# A Nanobody Against an Oligoflexus Translation Initiation Factor

A tryptophan in a loop near the end of the chain marks the binding site on this translation initiation factor from Oligoflexus. With a phenylalanine and a leucine it forms a hydrophobic patch, bordered by helices rich in glutamate and glutamine.

Target sequence: MADKLVYVTGKGSTRKDDKTKSWQAAAGPTKMRLEMKGRGGKTVTVLWNFPFSEEEVKALVKAIQQRSACGATLKDGRAEFQGDVKDKALAYFQEQGWKLQQAGG

Starting nanobody (VHH) sequence: QVQLVESGGGLVQAGDSLRLSCAASGRLLVILEEGWFRQAPGKERERVASIDFVVGKTDYADSVKGRFTISRDNAKRTLYLQMNTLKPEDTAVYYCAALYGSGRTYWGQGTQVTVSS

Structure prediction before any mutation:
Amino acid sequence: MADKLVYVTGKGSTRKDDKTKSWQAAAGPTKMRLEMKGRGGKTVTVLWNFPFSEEEVKALVKAIQQRSACGATLKDGRAEFQGDVKDKALAYFQEQGWKLQQAGG
Amino acid sequence: QVQLVESGGGLVQAGDSLRLSCAASGRLLVILEEGWFRQAPGKERERVASIDFVVGKTDYADSVKGRFTISRDNAKRTLYLQMNTLKPEDTAVYYCAALYGSGRTYWGQGTQVTVSS
């Protein structure tokens, strides 16, 4: 159910979104690191510090998830992707024109 | 919050080329799709070409395949449409549009392209 860029004649609907959640955009830039989860050492890719609205972050997580064919969760301003999706996340951010800082520096 | 401004339109003769630009300004938002639409007098606005940022693919209307090329300079936030081998049927106002993660679509004001025979 991905949105599409279309022209709809005579339709100018205003969205009624009353989701006044306690989301707070960070200052940025978005940061990324690889983490090891569990005793088996499964790799996850973690992104945080998003300078975007919650809706925008949900969209970018979905895009990276689709490109990576992986599971992903977004909780408390942090996105976790199953596996090592670092290269795909970097490419996505570059396509969007955003900085993505790899943590450790 | 976001403003899109097209440029590069004009009056040309059949067979000529033009390159349209669409510069985005304002907030850096999550782009889902960007594209070019056109509207000839008395006709409905139609998609010409687009870039899907979710899947990472480009798409073209059949009438322009092989003649038009969409591209983007991501650092400059500028979308381009290279239009080669122009025909009188390509005469229209060309609009750029961007669909963002919020579900909102922003449109430019349009630039006129007129192709004389």

Residues are numbered sequentially along each chain, without an antibody numbering scheme. Every structure and every change in binding described here comes from computation, not measurement.

In the starting model, the binder's CDR1 lays V30 against target F52, E56, L60 and W98. CDR2 meets target A63, R67 and E95, while CDR3 and the framework hold the target's N-terminal segment. Each mutant is made from the best design so far, the incumbent, and compared with it.

## G to K at position 103

G103 in CDR3 only grazes target D3. With lysine there, the nanobody is predicted to bind better, and this mutant becomes the incumbent. K103 lies against target D3 and forms a salt bridge with it, so the gain probably comes from pairing with a charge that glycine cannot complement.

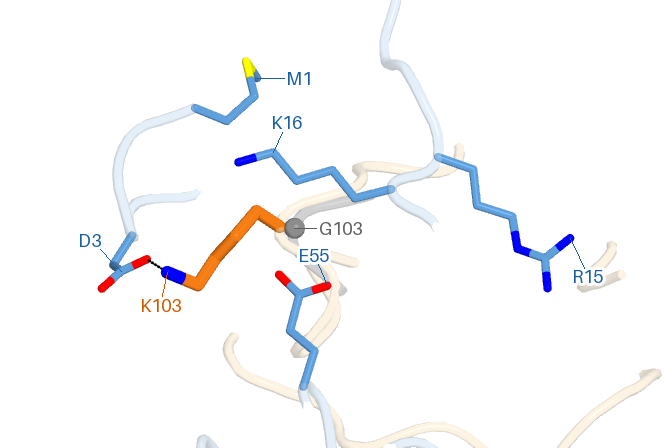
G to K at position 103, with the old residue in gray, the new in orange, and target M1, D3, R15, K16 and E55 in blue. These views use one predicted model apiece and draw its polar contacts as dashes; the text goes by what most predictions agree on, which may be fewer bonds.

## L to R at position 29

L29 in CDR1 rests on target E56. Arginine is predicted to boost binding and is carried forward. It makes only glancing contact with target F52, E56, Q96 and W98, while binder E44 gains a hydrogen bond to target T9. A positive charge may suit this acidic neighborhood, although no salt bridge appears.

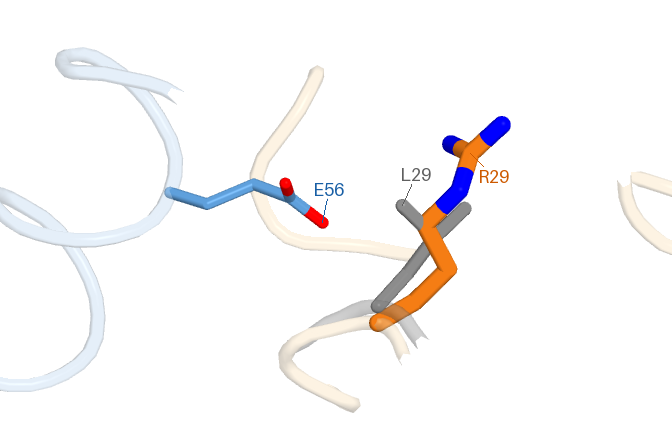
L to R at position 29, with target E56.

## I to V at position 31

I31 in CDR1 lies against target Q96 and makes a backbone hydrogen bond to it. The mutation is predicted to be harmless but no improvement, so the incumbent stays. Valine keeps both interactions, and binder R72 gains a hydrogen bond to the backbone of target E95. In this setting the smaller branched side chain seems sufficient.

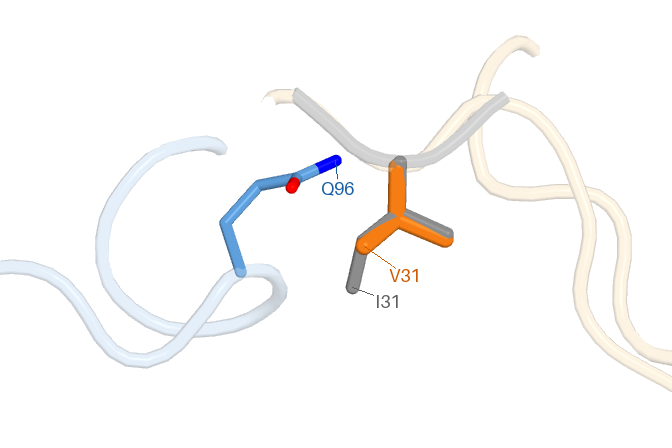
I to V at position 31, with target Q96.

## G to P at position 35, A to S at 97 and R to Y at 104

Binder G35 brushes target L5, binder A97 packs against it, and binder R104 lightly touches target S13 and R15. The triple mutant is predicted to bind far worse and is dropped.

The pose shifts, and none of the new residues holds a steady contact. Binder E33 loses its hold on target L5, and binder I31 its packing on target Q96. Proline may distort the strand that supports CDR1, but the three effects cannot be separated.

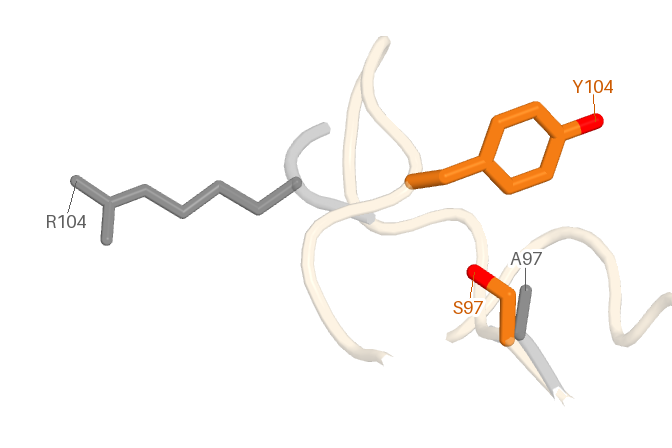
R to Y at position 104 and A to S at position 97, with the old binder laid onto the new pose.

## V to Y at position 54

V54 in CDR2 sits on target A63 and makes a backbone hydrogen bond to target R67. Tyrosine is predicted to diminish binding sharply, so valine stays. The mutant keeps both contacts and reaches target K62, while binder T105 comes away from target L5. The contacts do not explain so large a penalty, though the ring may be too bulky for a close approach to the helix.

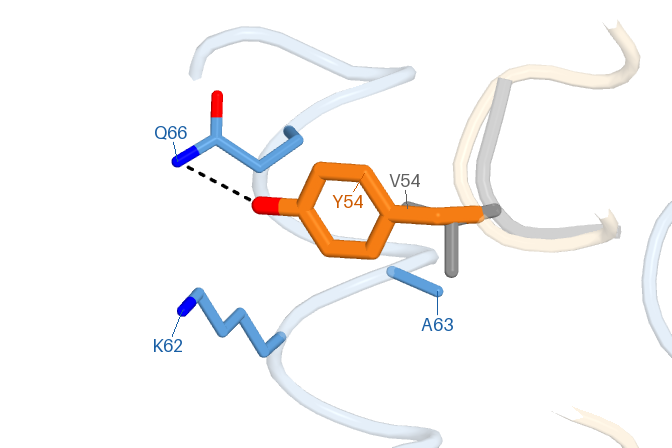
V to Y at position 54, with target K62, A63 and Q66.

## R to L at position 104

R104 in CDR3 skims target S13 and R15. Replacing it with leucine is predicted to be harmful, and the incumbent stands. Leucine actually packs more closely on both target residues, so the contacts leave the loss unexplained. Arginine may contribute through its charge or its tolerance of solvent.

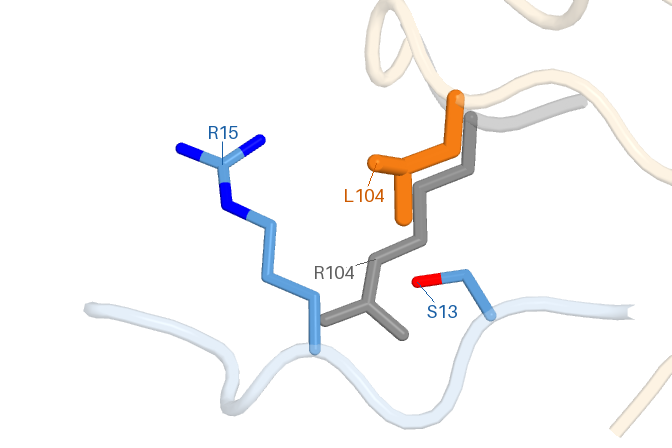
R to L at position 104, with target S13 and R15.

## K to H at position 103

Binder K103 lies against target D3 in a salt bridge. The histidine mutant is predicted to bind about as well, and lysine is retained. Histidine hydrogen-bonds to target D3 and leans on target E55, while the bond from binder E44 to target T9 disappears. One polar partner for the aspartate can apparently stand in for another.

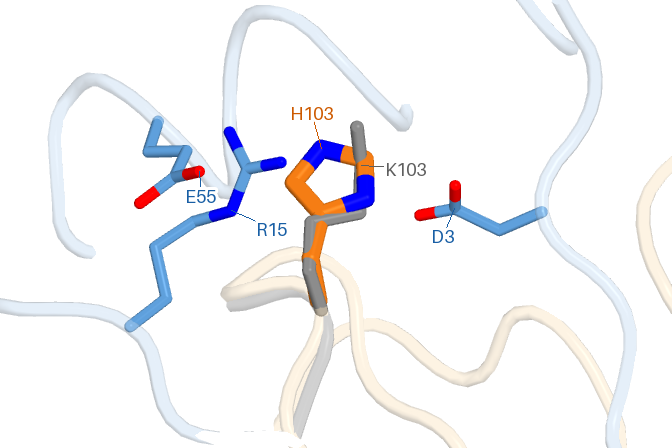
K to H at position 103, with target D3, R15 and E55.

## F to N at position 53

F53 in CDR2 packs against target E95 and makes a backbone hydrogen bond to target R67. Asparagine is predicted to be very harmful and is not kept. The mutant cannot be placed reliably on the target, so its contacts are unknown. The aromatic ring probably helps seat CDR2 in a way that a small polar group cannot.

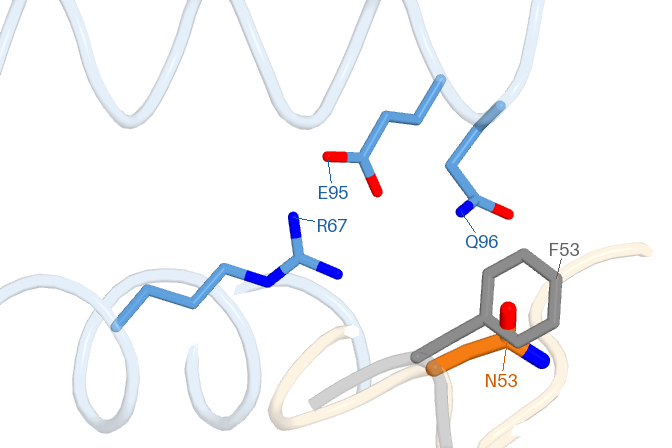
F to N at position 53, with target R67, E95 and Q96.

## G to S at position 56, G to A at 101 and S to D at 102

All three binder residues make only faint contact: G56 with target R67, G101 with target E55, E56 and A59, and S102 with target E55 and E56. Together the mutations are predicted to be helpful, and all pass into the incumbent.

Binder S56 now hydrogen-bonds to target E95, A101 packs against target E56, and D102 just grazes target E55. Elsewhere, binder R72 gains a hydrogen bond while binder V30, E44 and N74 lose theirs. Replacing glycines may steady the loops as well as add contacts, but no single mutation can be credited.

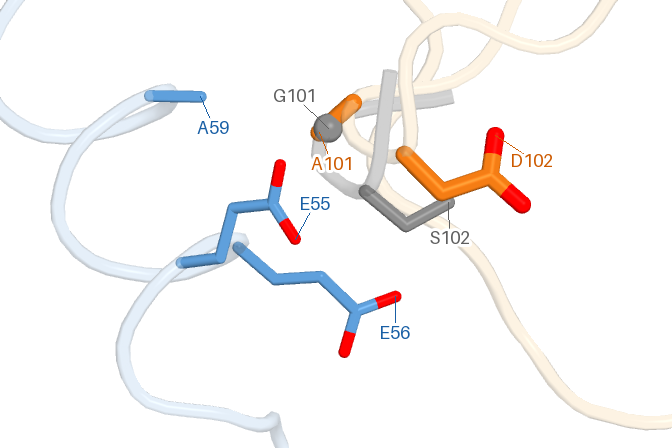
G to A at position 101 and S to D at position 102, with target E55, E56 and A59.

## R to P at position 27

R27 in CDR1 forms a salt bridge with target E56. The proline mutant is predicted to bind worse and is set aside. Proline makes no lasting contact, and binder V30 slips off target F52 and L60, though it gains a backbone hydrogen bond to target E56. Both the lost charge pair and the looser hydrophobic packing probably contribute.

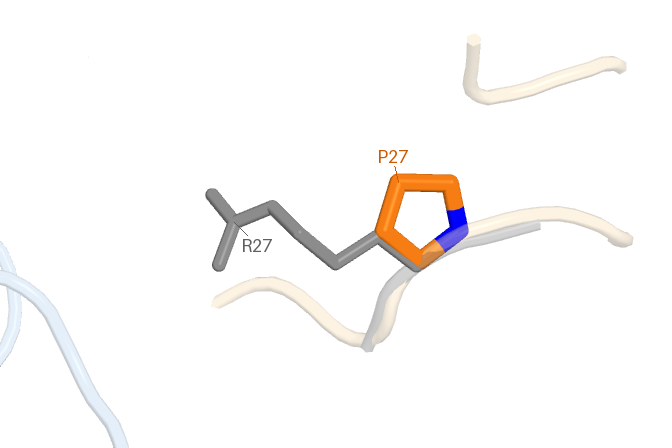
R to P at position 27, with the old binder laid onto the new pose.

## I to H at position 31, F to R at 53 and V to T at 54

Binder I31, F53 and V54 rest on target Q96, E95 and A63 respectively, and each makes a backbone hydrogen bond. The combination is predicted to diminish binding greatly, leaving the incumbent in place. No dependable model of the complex emerges. Making three hydrophobic residues polar at once plausibly removes much of the packing that orients the binder.

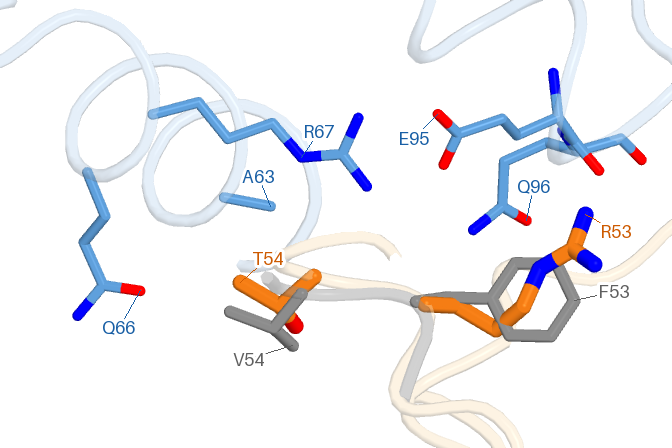
F to R at position 53 and V to T at position 54, laid onto the earlier design's pose, with target A63, Q66, R67, E95 and Q96.

## R to I at position 27

Binder R27 pairs its charge with target E56. Isoleucine is predicted to be harmful, so arginine stays. The new side chain scarcely reaches target E56, and although binder L28 and R29 pick up contacts, binder I31 and N74 lose their packing on target Q96 and E95. Since isoleucine and proline both fall short, the missing salt bridge is the likely common cause.

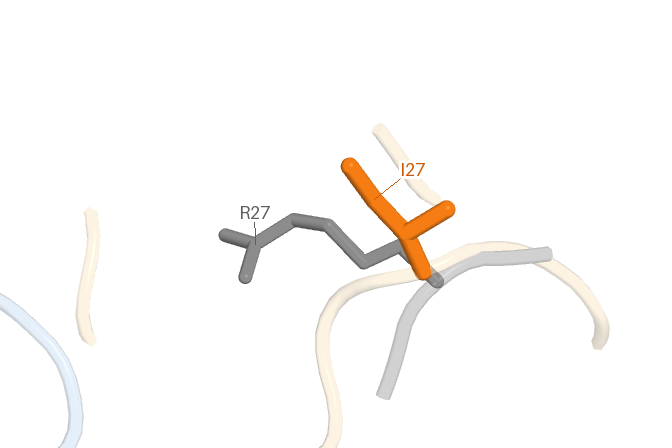
R to I at position 27, with the old binder laid onto the new pose.

## I to V at position 31, alongside S56, A101 and D102

In the present incumbent, I31 still has its packing and backbone hydrogen bond with target Q96. This time the valine mutant is predicted to bind worse, and it is not adopted.

Valine keeps the hydrogen bond but loses the packing. Binder L28 and R29 gain contacts, while the salt bridge from binder R27 to target E56 breaks. The intervening mutations may have seated CDR1 so that isoleucine's extra carbon matters: tolerance in one background need not transfer to another.

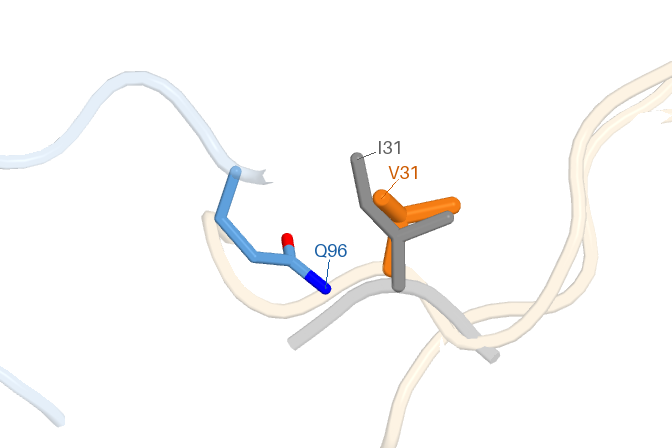
I to V at position 31, with target Q96 and the old binder laid onto the new pose.

## I to H at position 31

Binder I31 offers target Q96 a branched, nonpolar surface. Histidine alone is predicted to diminish binding, and isoleucine is kept. H31 preserves the packing and the backbone bond, and even adds a hydrogen bond to target Q96. These contacts do not account for the result; perhaps the new bond fails to repay the cost of removing water from the polar ring.

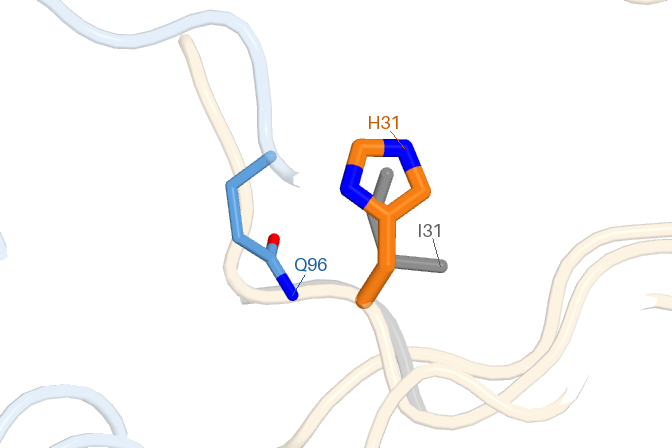
I to H at position 31, with target Q96 and the old binder laid onto the new pose.

## I to L at position 31, V to T at 54 and S to E at 56

Binder I31 contacts target Q96, V54 meets target A63 and R67, and S56 hydrogen-bonds to target E95. This mutant is predicted to bind much worse and is discarded.

L31 loses the packing on target Q96, and T54 lies against target K62 and A63 without the backbone bond to R67. The binder's new E56 forms a salt bridge with target R67 but sits close to the like charge of target E95. Binder R29 also replaces R27 as the partner of the target's E56. Repulsion and poorer fit may both contribute, in unknown shares.

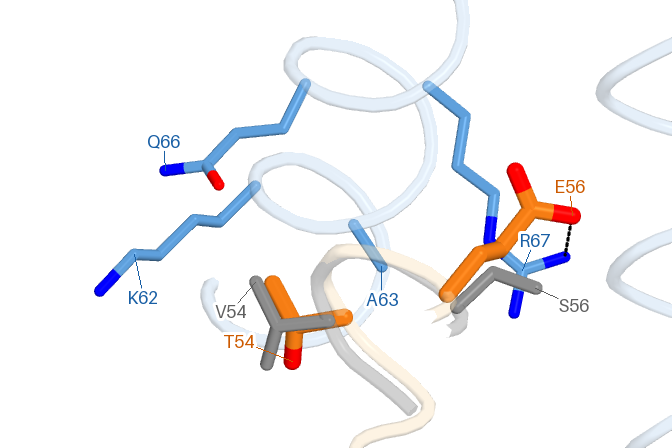
V to T at position 54 and S to E at position 56, with target K62, A63, Q66 and R67 and the old binder laid onto the new pose.

## V to Y at position 55, S to W at 56 and D to N at 102

Binder V55 brushes target R67, S56 bonds to target E95, and D102 grazes target E55. The set is predicted to be harmful and is not carried forward.

Y55 lies on target Q66 and R67, W56 meets target E95 without the hydrogen bond, and N102 remains marginal. Binder V30 loses its packing on target F52. The added aromatic surface seems not to compensate, though no one mutation can be blamed.

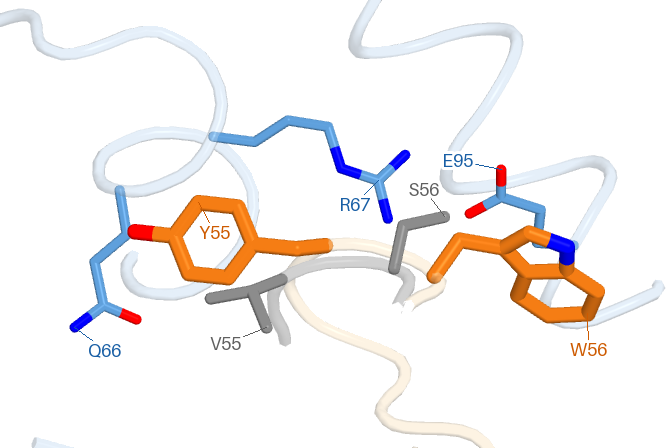
S to W at position 56 and V to Y at position 55, with target Q66, R67 and E95 and the old binder laid onto the new pose.

## A to V at position 101

A101 in CDR3 rests against target E56. Valine is predicted to diminish binding severely, so alanine stays. V101 contacts both E55 and E56 of the target, but binder R27 loses its salt bridge and binder V30 leaves target F52 and L60. The branched side chain probably acts as a wedge, displacing CDR1 from the hydrophobic patch.

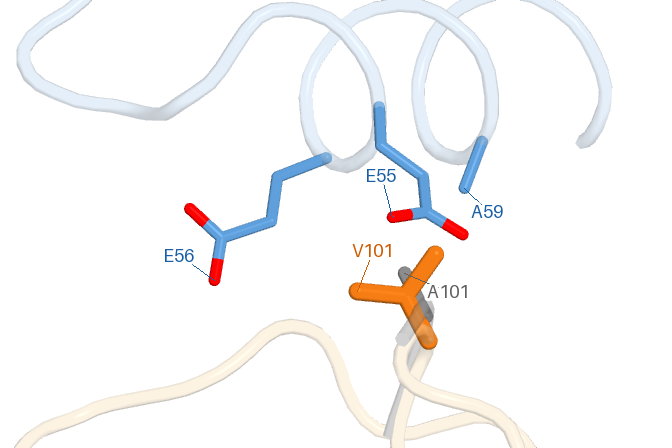
A to V at position 101, with target E55, E56 and A59.

## The final design

The best design carries L to R at position 29, G to S at 56, G to A at 101, S to D at 102 and G to K at 103. It is predicted to bind far better than the starting nanobody, and its interface is modelled with confidence.

Final sequence: QVQLVESGGGLVQAGDSLRLSCAASGRLRVILEEGWFRQAPGKERERVASIDFVVSKTDYADSVKGRFTISRDNAKRTLYLQMNTLKPEDTAVYYCAALYADKRTYWGQGTQVTVSS

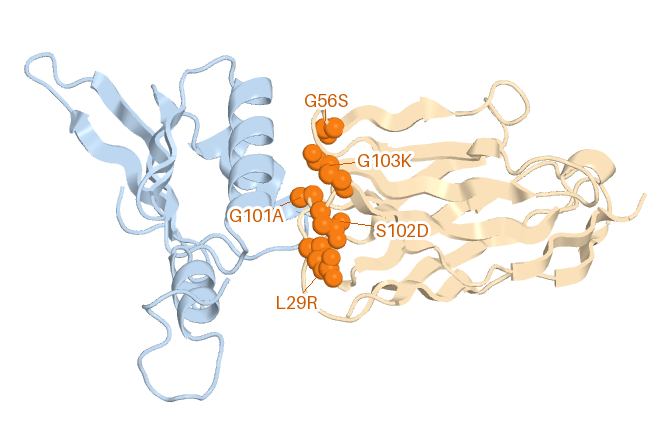
The whole final complex, with the target in pale blue, the binder in pale orange and the side chains that differ from the start as orange spheres.

## What this target wants from a binder

The predictions favor a hydrophobic center with a polar rim. In CDR1, L28 and V30 cover target W98, with V30 also reaching target F52 and L60. Isoleucine at position 31 is the most dependable partner tried for target Q96. Arginine is favored at position 27, where it pairs with target E56, and at nearby position 29.

In CDR2, the models favor an aromatic ring at position 53 and a compact nonpolar side chain at 54, both making backbone hydrogen bonds to target R67. A small hydrogen-bonding residue at 56 joins framework R72 and N74 around target E95, although its benefit is seen only in combination. In CDR3, position 101 is best kept small, and arginine is preferred to leucine at 104. Lysine or histidine suits 103, though the bridge to target D3 is not among the final model's main contacts.

The predictions argue against bulk at positions 54 and 101, polar replacements at 31 and 53, and loss of the charge at 27. Added contacts are a poor guide on their own, since several mutants gain them locally while loosening CDR1's hold on the target, and are predicted to bind worse.